# Antibody mutations against a DUF3630 family protein

Target, a DUF3630 family protein from Hymenobacter: MQIDFIEPWAAVGGEQASIEEELRRELSSDNALYGINLRALGRRVDCDDVLFETLSENVNFRLALVHLTWSGMAELRLWPSTKLFANTEEFVTQMLMDAQGYNS

Starting Fv, with heavy chain (HC) and light chain (LC) each numbered sequentially: VH: EVQLVESGGGLVKPGGSLRLSCAASGFIFRRHEMHWVRQAPGKGLEWVSSIDSLSDYIYYADSVKGRFTISRDNSGNSLFLQMNSLRVEDTAVYYCARRPPNLPPPPGGEVEYNWGQGTLVTVSS VL: QSVLTQTPSASGTPGQRVTISCSGSRSDVPPGGAYWFQQFPGAAPQLLIYRNDQRPSGVPARFSGSKSDTSASLAISGLRSEDEAHYYCAARVPSGSGEVFGGGTKVTVL

The predicted pose of the binder on its target:
Amino acid sequence: MQIDFIEPWAAVGGEQASIEEELRRELSSDNALYGINLRALGRRVDCDDVLFETLSENVNFRLALVHLTWSGMAELRLWPSTKLFANTEEFVTQMLMDAQGYNS
Amino acid sequence: EVQLVESGGGLVKPGGSLRLSCAASGFIFRRHEMHWVRQAPGKGLEWVSSIDSLSDYIYYADSVKGRFTISRDNSGNSLFLQMNSLRVEDTAVYYCARRPPNLPPPPGGEVEYNWGQGTLVTVSS
Amino acid sequence: QSVLTQTPSASGTPGQRVTISCSGSRSDVPPGGAYWFQQFPGAAPQLLIYRNDQRPSGVPARFSGSKSDTSASLAISGLRSEDEAHYYCAARVPSGSGEVFGGGTKVTVL
């Protein structure tokens, strides 16, 4: 999947594996993302928001925006905070809003 | 030069309220996560609350949840802490701080974790 | 209860190396890493180290950080009288963006 990220969003680089490992540590069995195969695509440069792509075909979303806590431990209740997108166009709307706030 | 200047501290009776302010300069305030950290006299540091750049992620320590409210005014370069139902154990110097994300900075970026000089809140009968 | 444990004090003479440790209540340091702060009497804390071992611009090289499997450490080599201060470690905790600070270590220069 290809997304042209704009500031404050950027493509993930060498940190991809550590980001994906941290997500696995934070997800409890109660979390909707638990057990879903996810790949990090992009990240905010000004906070710990990460965009993941689902590699699973059995789910009703294509992208997940996750606010990582970096606690290294399974989270309780609704953490890490997650927003799901059905397609790239839905995320692009969010990204443009983020860019507006970041640059105003 | 980054500056964070807290104000609004003072003496208040238990059950009272105070509103703390933090004036920011020397950086693009709207682009940074901010938090409040307090230090009781002669004690260590205690995180109180955090707010991200766009106010989408707001968190509180359990000891203040339901009583304190963090907010920010990005056009006015200001961070706030509304403190209600104050208790003697809330007595502390309150610091405003700029906290970096845990993700690595972009190329050429600098990691900064900056603190104000604090404002004293005393809760006493 | 504190998640991070520090010894309350450490001392050395000028030129010596002083090491401060920071361990979690469950003996692990989070993957996001530890921060270290220096606080002089009457002043706000200042960042010395982030992500276990990264030193910001302007922090002297005699301050260094490291991590083992169970703890983070701050070392001060070539100890100087101006290093007398309190030193705090900090790390992220579960339940959002919360942080926990260690109890602090007072470093005394003899």

All structures and binding effects here are computed from models of the interface, and none has been measured.

## LC G32L and P94Q

What happens with leucine in CDR-L1 and glutamine in CDR-L3?

Prediction: The candidate scores level with the starting design, which remains the template. LC Pro94 rests on target Ser71 and Met73, whereas glutamine lies against Met73 and Glu75 and hydrogen-bonds to the Ala74 backbone. LC Leu32 only grazes the target, as glycine did.

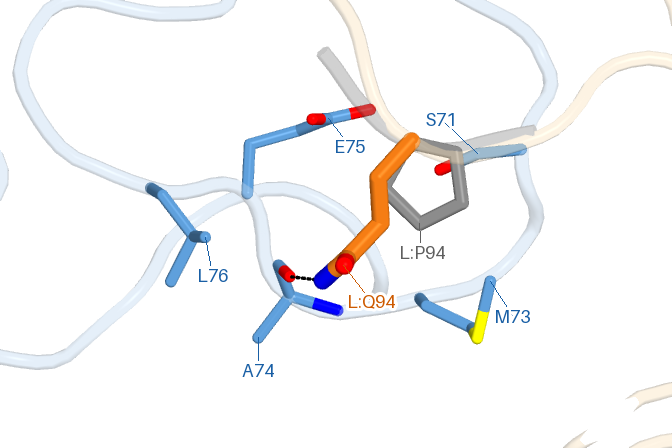
LC P94Q near target Ser71, Met73, Ala74 and Glu75, with the old side chain gray, the new one orange and target residues blue. Throughout, dashed lines are the polar contacts of just the one model drawn; a bond that most other predictions lack is treated as absent in the text.

## HC N102K and L103F, LC P94V

How do lysine and phenylalanine in CDR-H3 fare alongside valine in CDR-L3?

Prediction: The modelled interface deteriorates, so the template stays. HC Lys102 trades asparagine's side-chain hydrogen bond to target Asp48 for one to the Thr69 backbone. HC Phe103 reaches Glu15 but gives up leucine's packing on Asp48 and Val50. LC Val94 loses proline's hold on Ser71 and Met73. Any of these could contribute.

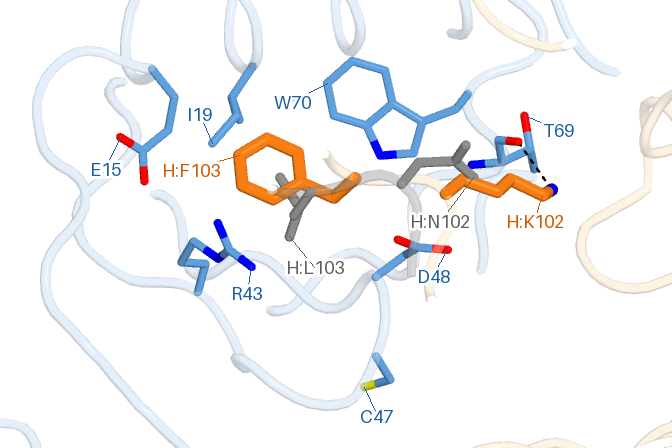
HC L103F and N102K near target Glu15, Arg43, Asp48, Thr69 and Trp70.

## HC N102F, LC R26K and P94T

What about an aromatic ring in CDR-H3, with lysine in CDR-L1 and threonine in CDR-L3?

Prediction: Predicted affinity is about the same, and the template is unchanged. HC Phe102 keeps the backbone bond to target Asp48 and the packing on Trp70, suggesting that asparagine's side-chain bond is dispensable. Both LC mutations loosen contact with Met73.

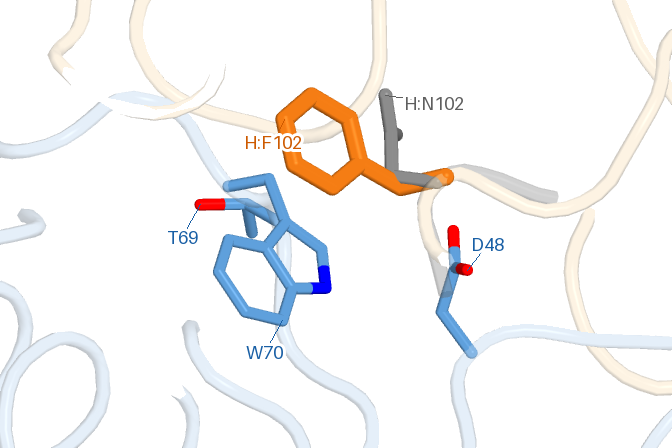
HC N102F beside target Asp48, Thr69 and Trp70.

## HC N102R and L103G, LC S97D

What follows from an arginine-glycine pair in CDR-H3 and aspartate in CDR-L3?

Prediction: The modelled interaction gets stronger, and this candidate becomes the template. HC Arg102 lies along target Asp48, Thr69 and Trp70. HC Gly103 sheds leucine's packing on Ile19, Arg43, Asp48, Val50 and Trp70, yet both positions keep their backbone bonds to Asp48. Glycine's flexibility may help the loop settle, though no mutation is isolated. LC Asp97 has no lasting contact.

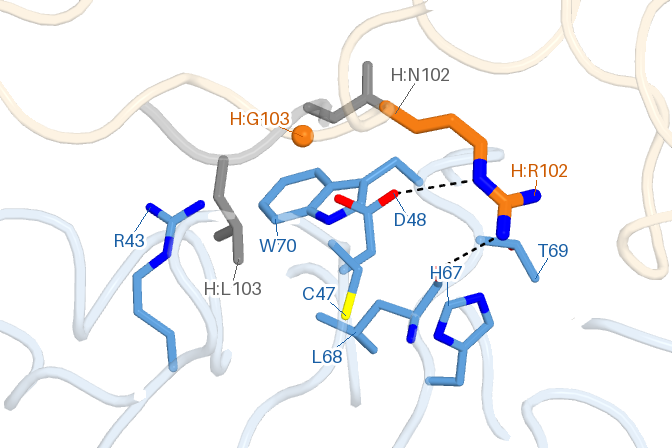
HC L103G and N102R near target Arg43, Asp48, Thr69 and Trp70.

## HC G109K, LC G32S

What comes of replacing a glycine in each of CDR-H3 and CDR-L1?

Prediction: Predicted affinity increases, and both mutations enter the template. Neither residue at HC 109 steadily touches the target. LC Ser32 brushes target Trp70 and loses glycine's backbone bond to Ser71. These contacts do not explain the gain.

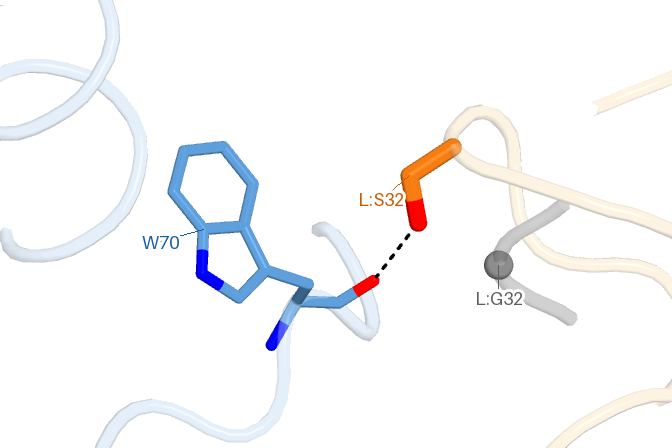
LC G32S beside target Trp70, with the old binder laid onto the new pose.

## LC G33N, R92K, S95G and E99D

How does the interface respond to one mutation in CDR-L1 and three in CDR-L3?

Prediction: The modelled interface improves, making this the template. LC Asn33 packs against target Trp70 and bonds to its backbone, and LC Lys92 reaches Thr69, where neither predecessor held a contact. LC Gly95 retains only a backbone bond to Glu75, dropping serine's other contacts with Glu75, Leu76 and Trp79. LC Asp99, like glutamate, stays clear. A better grip around Trp70 may outweigh the losses.

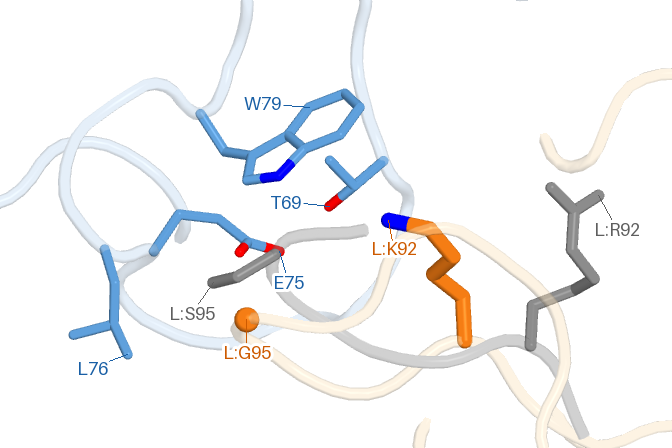
LC S95G and R92K near target Thr69, Glu75, Leu76 and Trp79.

## HC P106A, LC S32N and G96S

What do small residues in CDR-H3 and CDR-L3 do together with asparagine in CDR-L1?

Prediction: The modelled interaction is essentially unchanged, and the template stands. HC Ala106 touches target Val45 where proline touched Arg43. LC Asn32 and Ser96 skim the surface like the residues they replace, which may be why they are tolerated.

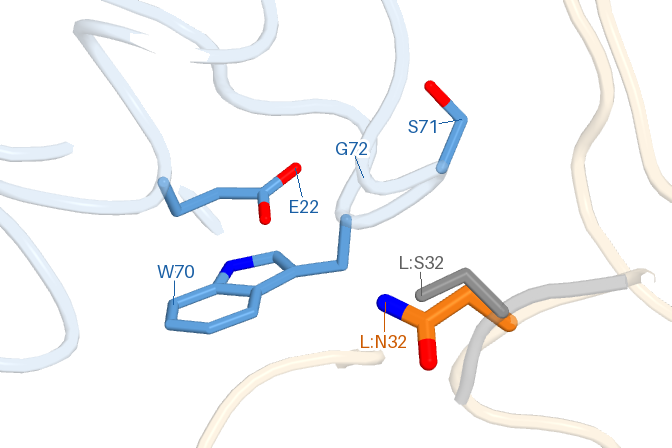
LC S32N near target Glu22, Trp70, Ser71 and Gly72.

## HC Y59L, LC P94N and G95E

How does leucine in CDR-H2 combine with two polar residues in CDR-L3?

Prediction: This candidate scores below the template and is dropped. HC Leu59 still meets target Trp79, as tyrosine did. LC Asn94 lets go of Ser71 and Met73, and LC Glu95 rests on Leu76 while the backbone bond to Glu75 passes to LC Gly96. Adding an acid near Glu75 may also be unfavorable.

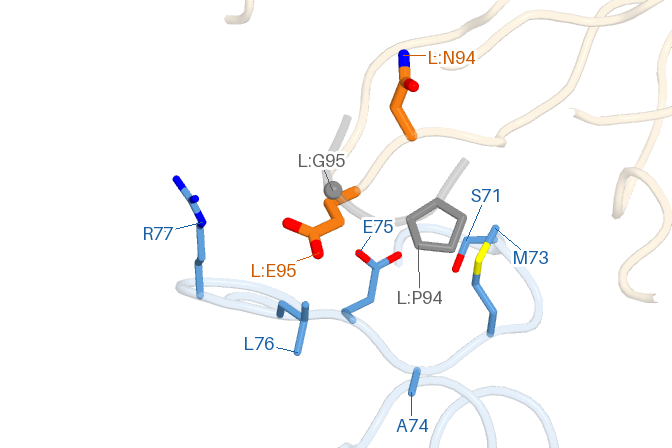
LC P94N and G95E near target Ser71, Met73, Glu75 and Leu76.

## HC R31D, LC K92Y and G96I

What if a CDR-H1 charge is reversed and CDR-L3 gains bulk?

Prediction: Predicted affinity decreases sharply, and the template is kept. The binder shifts position. HC Arg31 had engaged target Tyr102 and Asn103; aspartate forms a salt bridge with Arg44 but sits near Asp49 and Asp98, which probably repel it. HC Arg30 loses its contacts too. LC Tyr92 gives up Thr69, and LC Ile96 finds no partner.

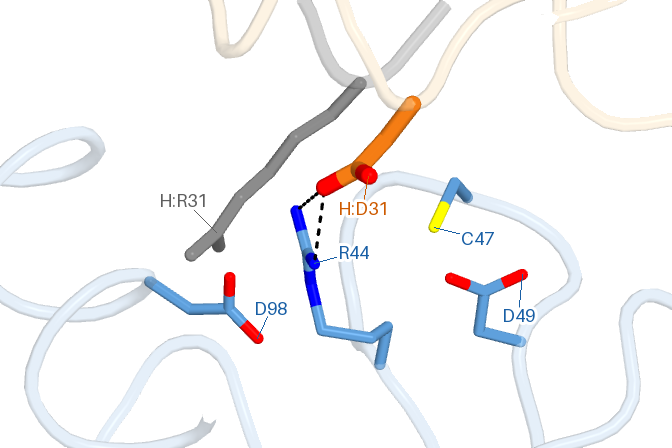
HC R31D near target Arg44, Asp49 and Asp98, with the old binder laid onto the new pose.

## HC R30N and Y57W

What is the effect of asparagine in CDR-H1 and a larger ring in CDR-H2?

Prediction: The modelled interaction gets weaker, so neither is retained. HC Trp57 preserves tyrosine's contacts with target Asp49 and His67, adds a bond to His67 and reaches Ser81 and Lys83. HC Asn30 bonds to the Gly101 backbone, replacing arginine's contacts with Tyr102 and Ser104. That exchange may cost more than the ring adds, or the ring itself may fit poorly.

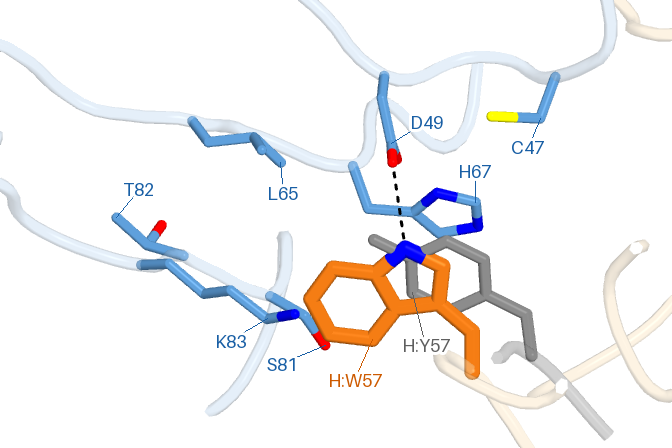
HC Y57W near target Asp49, His67, Ser81 and Lys83.

## HC P104Q and P105S, LC R51E

Where does replacing two CDR-H3 prolines and reversing a CDR-L2 charge lead?

Prediction: The modelled interface deteriorates badly, leaving the template in place. HC Gln104 keeps the backbone bond to target Arg43 but loses proline's packing on Glu15 and Trp70. HC Ser105 and LC Glu51 lose faint contacts with Arg43 and Ser18, respectively. Since proline restricts backbone motion, the pair may have held the loop in shape.

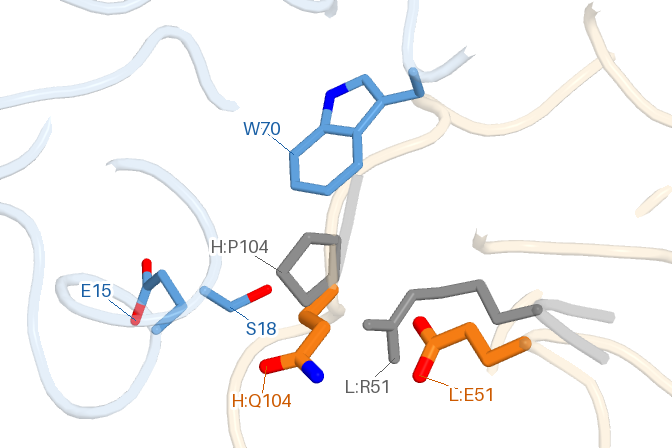
HC P104Q and LC R51E near target Glu15, Ser18 and Trp70.

## HC D56L, Y59R and P101L, LC D97R

How do two leucines and two arginines across CDR-H2, CDR-H3 and CDR-L3 perform?

Prediction: The candidate scores far below the template and is discarded. HC Leu56 removes a like-charge approach to target Asp98, and HC Leu101 covers Asp46 and Cys47 as proline did. However, HC Arg59, now bonded to His67, and LC Arg97 both abandon Trp79. Uncovering that ring or loosening CDR-H3 could be responsible.

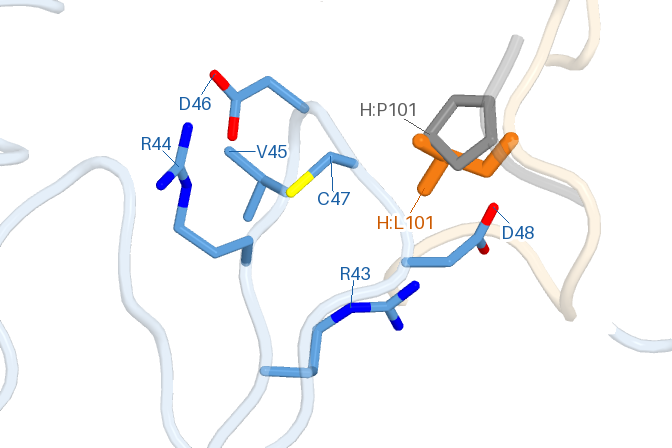
HC P101L near target Asp46, Cys47 and Asp48.

## HC Y57N and R102D

What results from asparagine in CDR-H2 and aspartate in CDR-H3?

Prediction: Predicted affinity decreases, and the template holds. HC Asn57 still bonds to target Asp49 but lacks the ring's packing on Asp49 and His67. HC Asp102 keeps arginine's backbone bond and Trp70 contact while placing a negative charge beside Asp48, a likely penalty.

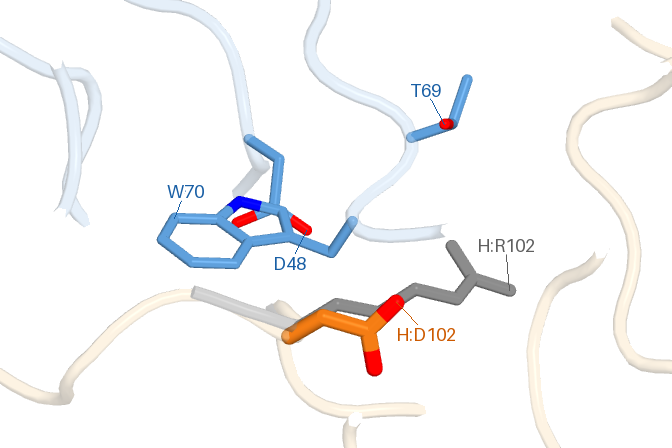
HC R102D beside target Asp48, Thr69 and Trp70.

## HC Y57F and G103Q

What if CDR-H2 loses a hydroxyl and CDR-H3 gains a glutamine?

Prediction: The modelled interaction gets weaker, and the template carries on. HC Phe57 cannot make tyrosine's hydrogen bond to target Asp49 and loses its packing too. HC Gln103 adds packing on Arg43, Asp48 and Trp70 and bonds to the Arg44 and Cys47 backbones. These extra contacts either fail to compensate or come at a cost of their own.

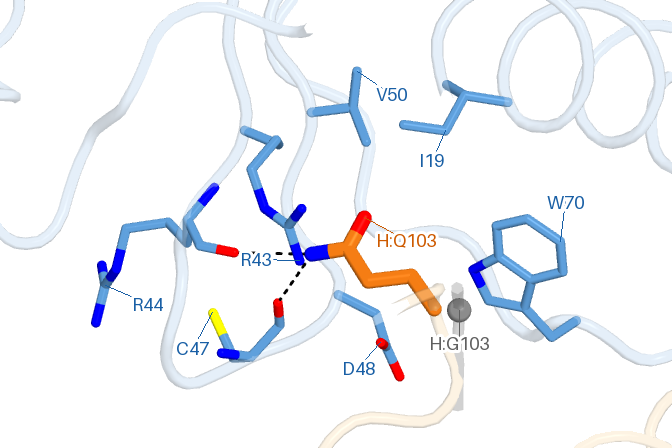
HC G103Q near target Arg43, Arg44, Cys47, Asp48 and Trp70.

## HC R30L, R31D, P105E and P106F

What happens when two CDR-H1 arginines and two CDR-H3 prolines are replaced together?

Prediction: The modelled interface deteriorates, so none is adopted. HC Leu30 and Asp31 both touch target Tyr102, with aspartate hydrogen-bonding to it, but the arginines' links to its backbone, Asn103 and Ser104 disappear. HC Phe106 spreads from Arg43 onto Arg44 and Val45, while HC Glu105, like proline, only brushes Arg43. Losing the arginines is a plausible cause.

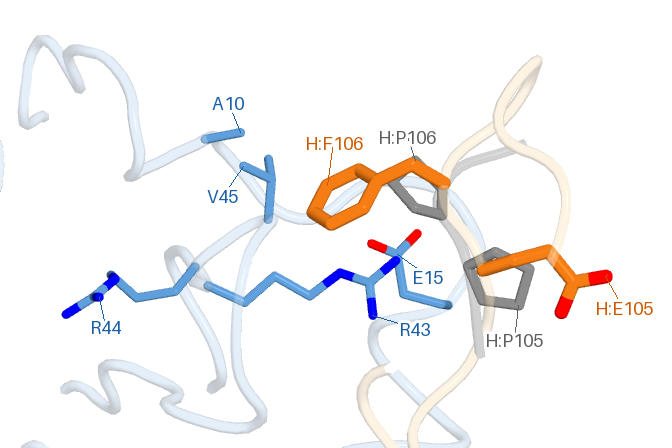
HC P106F and P105E near target Arg43, Arg44 and Val45.

## HC D56E and G103L, LC S32N and D97S

How does restoring the original CDR-H3 leucine and CDR-L3 serine work with mutations in CDR-H2 and CDR-L1?

Prediction: This candidate scores below the template and is set aside. HC Leu103 regains its broad packing, including target Ile19 and Val50. HC Glu56 gains a salt bridge with Arg44 but approaches Asp49 as well as Asp98. LC Ser97 loosens contact with Trp79, and LC Asn32 remains peripheral. Again, filling the space at HC 103 brings no net gain.

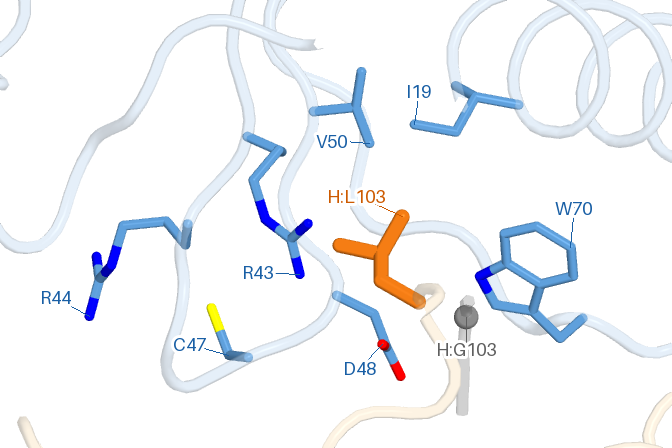
HC G103L near target Ile19, Arg43, Asp48, Val50 and Trp70.

## What this target wants from a binder

The best design is the last template, carrying HC N102R, L103G and G109K with LC G32S, G33N, R92K, S95G, S97D and E99D. It scores far above the start, with a confidently modelled interface.

Final sequences: VH: EVQLVESGGGLVKPGGSLRLSCAASGFIFRRHEMHWVRQAPGKGLEWVSSIDSLSDYIYYADSVKGRFTISRDNSGNSLFLQMNSLRVEDTAVYYCARRPPRGPPPPGKEVEYNWGQGTLVTVSS VL: QSVLTQTPSASGTPGQRVTISCSGSRSDVPPSNAYWFQQFPGAAPQLLIYRNDQRPSGVPARFSGSKSDTSASLAISGLRSEDEAHYYCAAKVPGGDGDVFGGGTKVTVL

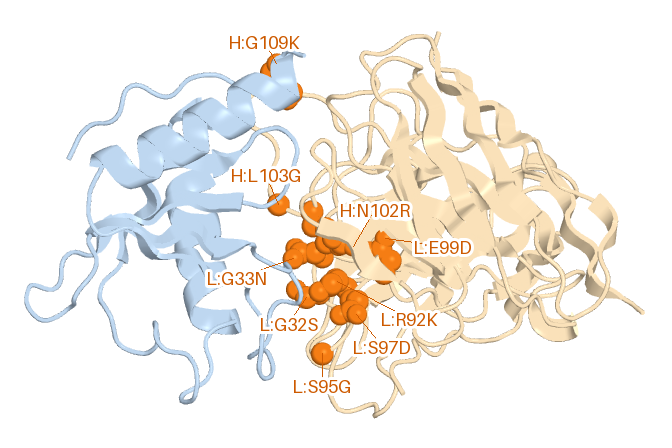
The final complex, with the target pale blue, the binder pale orange and side chains that differ from the start as orange spheres.

Because mutations came in groups, each preference is an inference. The predictions favor a CDR-H3 that bonds through its backbone to target Asp48 and Arg43, with arginine at HC 102, glycine at HC 103 and prolines at HC 101, 104 and 105.

They also favor keeping HC Arg30 and Arg31 against the target's C-terminal residues, Tyr102 to Ser104. HC Tyr57 offers both a hydroxyl and a ring to the strands bearing target Asp49 and His67. Along the target loop from Thr69 to Trp79, the preferred set is LC Asn33 on Trp70, LC Lys92 on Thr69, LC Pro94 on Ser71 and Met73, a backbone bond from LC Gly95 to Glu75, and HC Tyr59 with LC Asp97 on Trp79. LC 94 has some latitude, since candidates with glutamine or threonine there scored level.

The predictions argue against new acidic side chains near target Asp48, Asp49 or Asp98, against uncovering Trp79, and against adding bulk at HC 57 or 103 merely to make more contacts.